The target is 2-iminobutanoate/2-iminopropanoate deaminase, an enzyme from bilaterian animals. The site is an exposed strand near its N terminus, with the adjoining loops and one helix residue.

Target sequence: MSSLIRKVISTAKAPGPLGAYSQAVLIDRTVYISGQIGMDLSSGQLVPGGLVEEAKQALINIGEILKAAGCDYTNVVKTTVLLADINDLTAVNEIYKQFFKSSFPARAAYQVAALPKGSRVEIEAVAVQGPLSPALL

The starting design is an 86-residue minibinder: SRRRRRRRPRREIVDEELGVSVTVDLEEGILLQEYRGEDPELDRLADKIAEAFHRLAANGLSDEALDELDDALDEFAEAVEERRRQ

A model of the two together, with the target as the first chain:
Amino acid sequence: MSSLIRKVISTAKAPGPLGAYSQAVLIDRTVYISGQIGMDLSSGQLVPGGLVEEAKQALINIGEILKAAGCDYTNVVKTTVLLADINDLTAVNEIYKQFFKSSFPARAAYQVAALPKGSRVEIEAVAVQGPLSPALL
Amino acid sequence: SRRRRRRRPRREIVDEELGVSVTVDLEEGILLQEYRGEDPELDRLADKIAEAFHRLAANGLSDEALDELDDALDEFAEAVEERRRQ
């Protein structure tokens, strides 16, 4: 098997890493996107407005990273939704479906003990570059 | 046009034999880095480029932040050139 090329993808339009990790890594055609919280790039702080505004901003940040990878939300095949409180999932779903409208990604959603910066939600994504053809049915 | 356009808005350092590539596009705000993890010193220098790039994003295109990014790119480019001579 030939060696694979690791490509690190960075965009100035989403918050930079808060530690020893990359915003996104591409192997072959698969883009692994770091978990995003509702942080506003210009202020460096969580957006005001609580869970709903944080979920919107996290997904916007994922969108900027996707764009730098030559992708959009339709390229996303997997998401993981990390919640400070599992009872928030219904509200997050209303925001989530504004970004993922068809050919929905596979998904895990669960509650964690704490999230960075005291955020209410964190979302990570895996995408695959290029046009994705639906299976013939 | 704005004065910031006088700085090289796009810069690229590539060596196929070493398996490395760094592309910076300041107008699009994108940094792309390719490597196989076969040269830890080049990998470390590439990490310095990424750190400078994200500091630039956080601090808003100051001349000091742009100089820091350019210095990191120059250091990486010099390391690539040294390996070519060997």

The binder's third strand pairs with the target's strand through backbone hydrogen bonds to target R6, V8, S10, T11 and A12. Its first helix rests against target S10 to A12, G16, P17 and Q23.

All structures and binding effects here are computed and would need experimental confirmation. Each variant changes the binder and is compared with the baseline, the best design so far. Residues belong to the binder unless marked as the target's.

## G29E/Q33M/A57H

G29 hydrogen-bonds to target T11 and A12, Q33 pairs with the backbone of target V8, and A57 rests on target A12. How would you characterise the impact of G29E/Q33M/A57H on the bound state?

It is predicted to be strongly destabilised, with no reliable bound arrangement. Enlarging two small residues near target A12 may crowd it, but no change can be blamed individually.

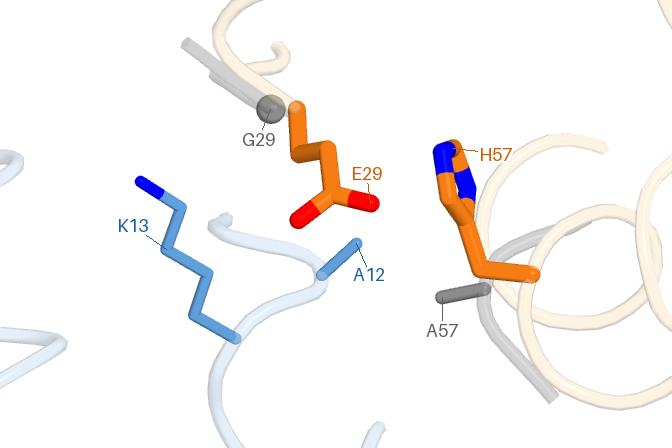
G29E and A57H near target A12 and K13, with old side chains gray, new ones orange and target residues blue. In every panel, a dashed line is a polar contact in that particular model; the text follows the consensus of the predictions, so the two can differ.

## H54Q

H54, on the helix, packs against target G16, P17 and Q23. Is H54Q favourable or unfavourable for binding?

Very unfavourable in the prediction, which no longer places the binder with confidence. A flat histidine ring probably fits against glycine and proline in a way that flexible glutamine cannot.

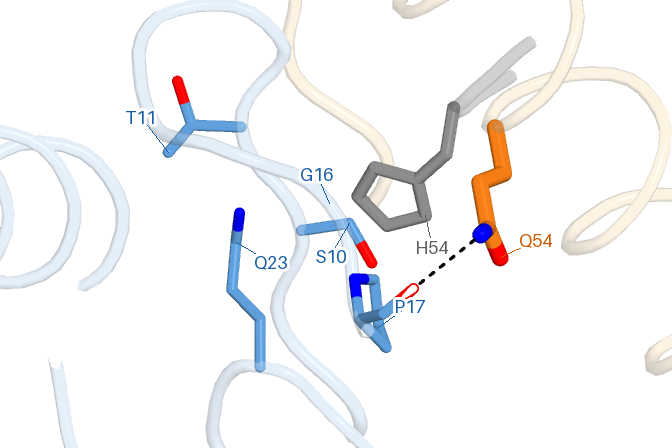
H54Q with target S10, T11, G16, P17 and Q23.

## E28K/L32E/Q33E

Loop residue E28 grazes target K13, L32 packs on target I9, and Q33 pairs with target V8. Is E28K/L32E/Q33E expected to keep, gain or lose binding?

It is likely to lose binding. K28 still grazes target K13, E33 keeps the backbone pairing, and E32 forms a salt bridge with target K7. However, position 32 leaves target I9, and Y35 stops packing on target R6. The new charge pair may not repay the lost packing.

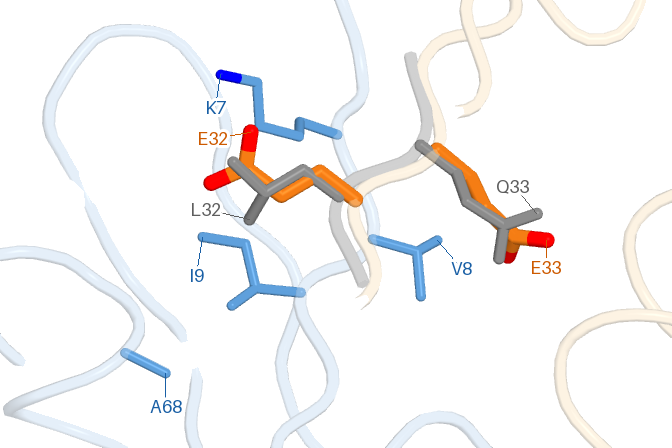
L32E and Q33E with target K7, V8, I9 and A68.

## L31D/Q33R/E34I

L31 pairs with and packs on target S10, and Q33 pairs with target V8. E34 lies against target I5 and K7, forming a salt bridge with the lysine. What does L31D/Q33R/E34I do to the bound state?

The modelled complex is greatly destabilised, and its geometry is uncertain. Aspartate is a poor strand former and isoleucine cannot make a salt bridge, so several causes are plausible.

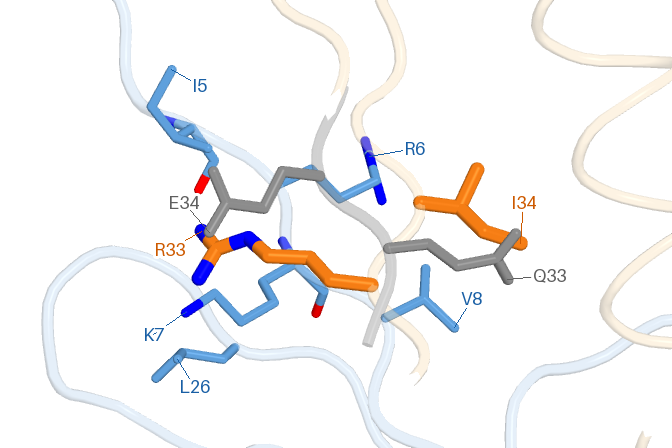
E34I and Q33R, overlaid on the baseline's pose, with target I5, R6, K7, V8 and L26.

## I30T/E34L/R36K

I30 packs on target A68, E34 bridges to target K7, and R36 brushes target S3, L4 and I5. Does I30T/E34L/R36K favour binding?

It is predicted to be highly unfavourable, and no convincing complex forms. R36K is conservative, so the reduced hydrophobic surface at 30 and the missing charge at 34 are likelier suspects.

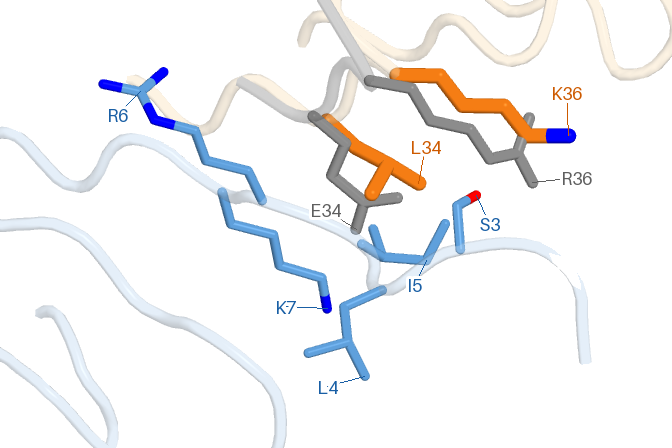
E34L and R36K beside target S3 to K7.

## A57V

The methyl group of A57 sits against target A12. Should A57V keep, gain or lose binding?

It is expected to lose a great deal. V57 still packs on target A12, so the contacts do not explain the drop. Valine's branched side chain may fit poorly here, and it suits a helix less well than alanine.

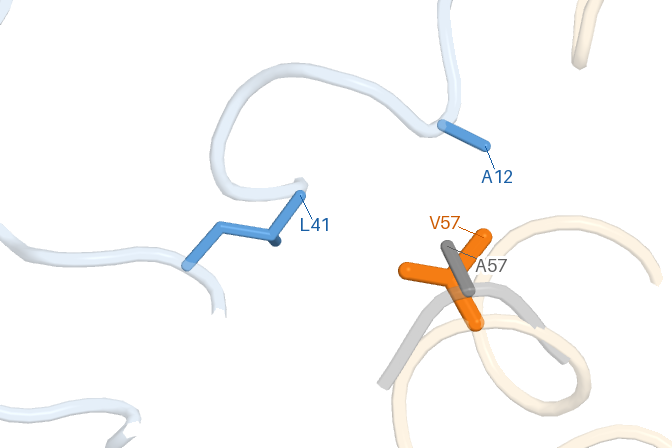
A57V with target A12 and L41.

## A50K

A50 lies on the helix and makes no lasting contact with the target. How does A50K affect the bound state?

The bound state is predicted to be stabilised. K50 hydrogen-bonds to the backbone of target Y21 and to target S22. Lysine's length probably carries its amino group to polar partners beyond alanine's reach. A50K enters the baseline.

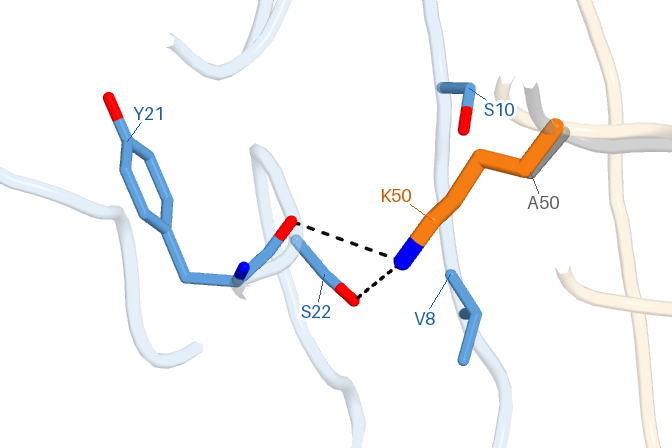
A50K with target V8, S10, Y21 and S22.

## G29A/E34W/F53H

G29 bonds to target T11 and A12, E34 contacts target I5 and K7, and F53 covers target S10, T11 and A12. Is G29A/E34W/F53H favourable or unfavourable?

Strongly unfavourable, by prediction, with no dependable docking. The variant alters both ends of the paired strand and puts a smaller, more polar ring at 53. These effects cannot be separated here.

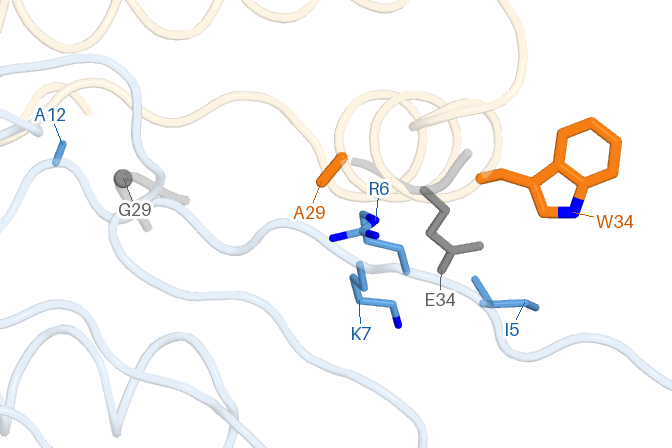
E34W and G29A, overlaid on the baseline's pose, with target I5, R6, K7 and A12.

## Q33L

Q33 contacts target V8 through its backbone. Would you expect Q33L to keep, gain or lose binding?

A large loss is predicted. L33 keeps the pairing and H54 gains a hydrogen bond to target S10, but E34 loses its salt bridge with target K7 and H54 stops packing on target Q23. This side chain seems to influence how the rest of the interface sits.

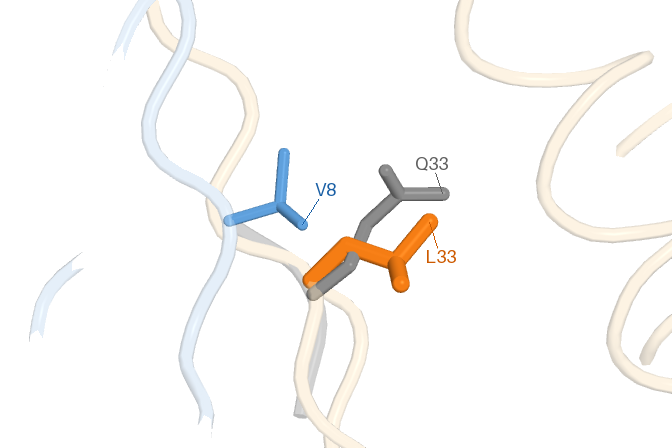
Q33L beside target V8.

## L31N/E34P/K50I

L31 pairs with target S10, E34 bridges to target K7, and K50 bonds to target Y21 and S22. What is the impact of L31N/E34P/K50I on the bound state?

It is severely destabilised in the model, and the binder has no clear placement. Proline tends to disrupt strands, asparagine offers less hydrophobic surface than leucine, and isoleucine cannot replace lysine's hydrogen bonds. Any of these could contribute.

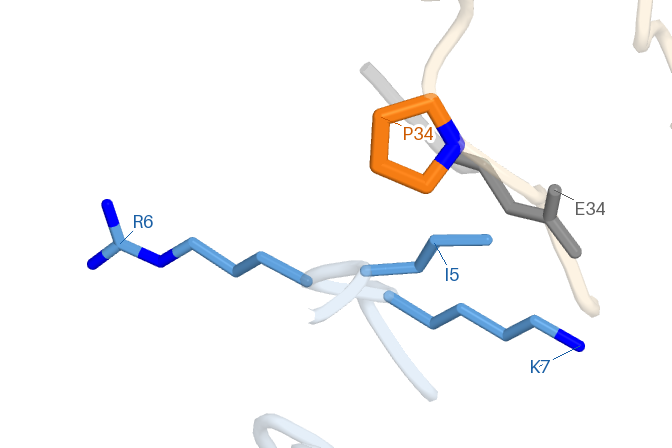
E34P with target I5, R6 and K7.

## F53W

The ring of F53 lies across target S10, T11 and A12. Is F53W favourable for binding?

It is computed to be very unfavourable, leaving no trustworthy complex. Tryptophan is also aromatic, but its larger ring system probably does not fit between the binder's helix and the target.

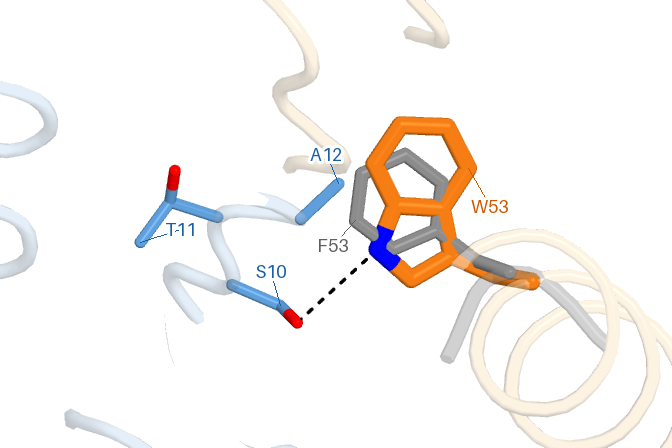
F53W with target S10, T11 and A12.

## L32F/H54I/A57R

L32 rests on target I9, H54 on target G16, P17 and Q23, and A57 on target A12. Is L32F/H54I/A57R likely to keep, gain or lose binding?

Predicted binding falls sharply, and the placement becomes unreliable. This agrees with the single changes at 54 and 57, which were costly on their own. It says little about phenylalanine at 32.

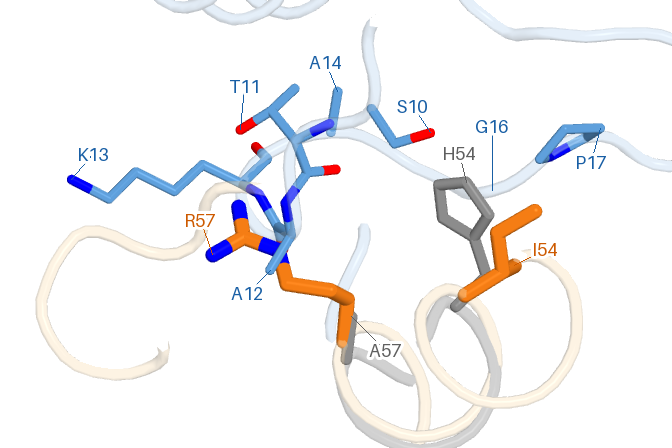
A57R and H54I, overlaid on the baseline's pose, with target S10 to A14, G16 and P17.

## Q33Y

The backbone of Q33 pairs with target V8. How does the bound state respond to Q33Y?

It is predicted to be much less stable. Y33 keeps the pairing and adds packing on target V8. Meanwhile, E34 loses its salt bridge with target K7, K50 its bond to target S22, and H54 its packing on target Q23. As with leucine, a bulky, less polar side chain appears to unsettle contacts elsewhere.

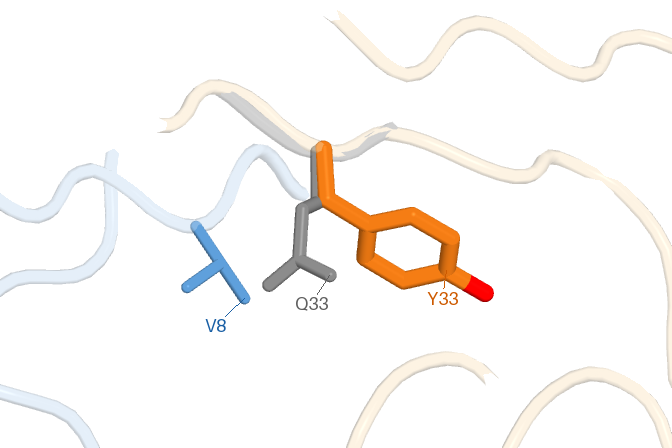
Q33Y beside target V8.

## K50A/H54N/L61M

K50 bonds to target Y21 and S22, H54 packs on target G16, P17 and Q23, and loop residue L61 has no regular target partner. Is K50A/H54N/L61M favourable or unfavourable?

Heavily unfavourable in the model, which finds no credible bound arrangement. The variant removes the helpful lysine and, like H54Q, trades the ring for an amide. That may be enough to explain the result without L61M.

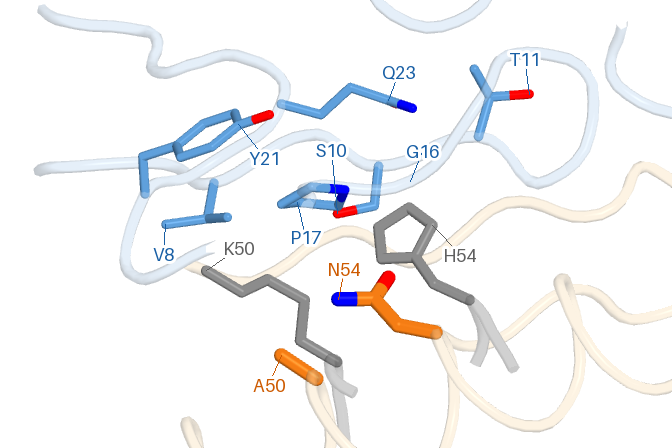
H54N and K50A with target V8, S10, G16, P17, Y21 and Q23.

## I30A/L31F/E34I

I30 contacts target A68, L31 target S10, and E34 target I5 and K7. Will I30A/L31F/E34I keep, gain or lose binding?

It is likely to lose much of its binding, and the complex is poorly defined. Less packing at 30, extra bulk at 31 and the loss of charge at 34 are all possible causes.

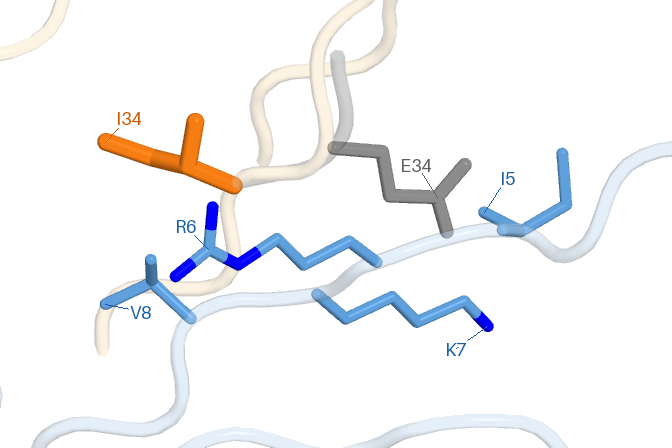
E34I with target I5, R6, K7 and V8.

## E34W

E34 packs on target I5 and K7 and pairs with the lysine's charge. What does E34W alone do to the bound state?

The bound state is predicted to be destabilised. W34 packs on the same residues but cannot form the salt bridge, which suggests that the charge matters. The loss is smaller than for G29A/E34W/F53H, so the other changes probably added to that variant's cost.

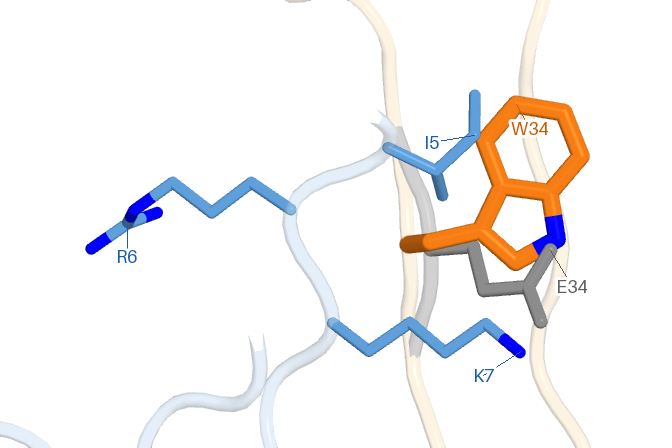
E34W with target I5, R6 and K7.

## R5A/L32I/L61M

L32 packs on target I9, while loop residues R5 and L61 make no consistent target contact. Is R5A/L32I/L61M favourable or unfavourable?

Favourable, according to the prediction. I32 only grazes target V8 and A68, and A5 and M61 remain without steady partners, so the contacts do not explain the gain. Isoleucine's preference for strands might help, but no change is tested alone. All three join the baseline.

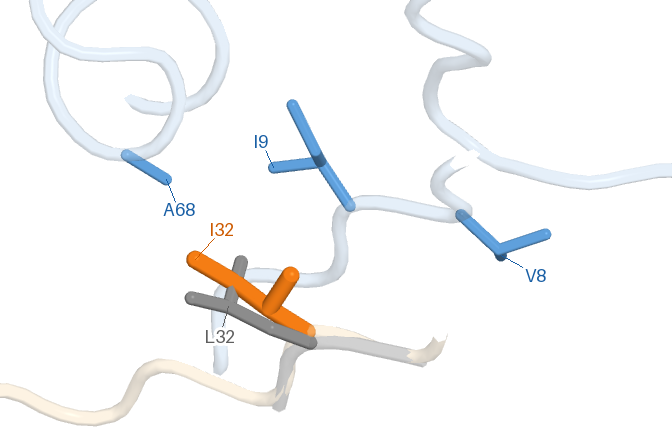
L32I with target V8, I9 and A68.

## G29H

G29 hydrogen-bonds through its backbone to target T11 and A12. Is G29H expected to keep, gain or lose binding?

It is expected to lose binding, although H29 retains those bonds and adds packing on target A12 and K13. The contacts offer no clear cause. Glycine may allow a backbone shape that is strained with a side chain, which would also fit the variants containing G29E and G29A.

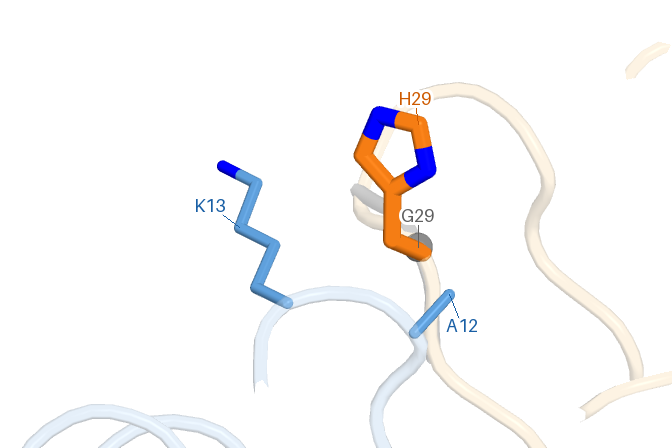
G29H with target A12 and K13.

## V14A/A57G/S62D

A57 rests on target A12, while V14, in the first strand, and loop residue S62 have no stable target contact. How would you characterise the impact of V14A/A57G/S62D?

The predicted bound state is essentially unaltered. G57 only brushes target A12 and L41, and A14 and D62 gain no steady contacts. Position 57 seems to tolerate shrinking better than growing, though the accompanying changes could mask a cost. The baseline is retained.

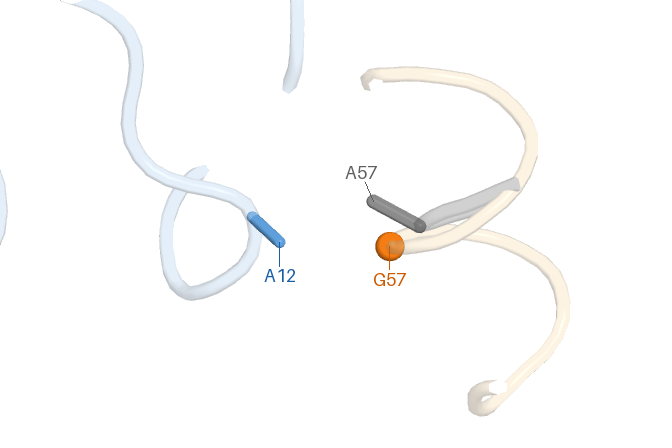
A57G beside target A12.

## What the target wants

The best design overall carries R5A/L32I/A50K/L61M. It is predicted to bind better than the starting design, with a confidently modelled interface.

Final sequence: SRRRARRRPRREIVDEELGVSVTVDLEEGILIQEYRGEDPELDRLADKIKEAFHRLAANGMSDEALDELDDALDEFAEAVEERRRQ

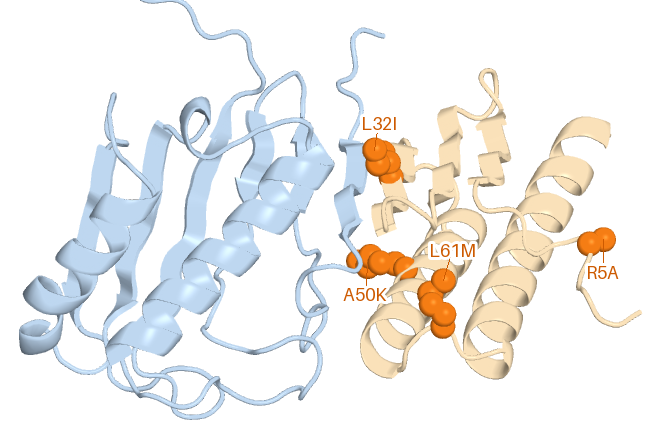
The whole final complex, with the target pale blue, the binder pale orange and side chains that differ from the start as orange spheres.

The predictions favour a binder strand whose backbone pairs with target V8, S10, T11 and A12. Along it, they prefer glycine at 29, glutamine over leucine or tyrosine at 33, and glutamate at 34 to meet target K7. Isoleucine at 32 is favoured only as part of a combination. I30, L31 and Y35 provide hydrophobic packing on target A68, S10 and V8 respectively, though none was varied alone.

On the helix, the predictions favour lysine at 50, which retains its hydrogen bond to target S22 in the final design. They also favour phenylalanine at 53 over target S10 to A12, histidine at 54 against target G16, P17 and Q23, and a very small residue at 57 facing target A12.

The changes to avoid, on these predictions, are added bulk at 29, 33, 53 or 57, loss of the ring at 54 and loss of the negative charge at 34. Extra packing at one position can come with weaker modelled binding overall, so a new contact is worth judging alongside what happens to the existing ones.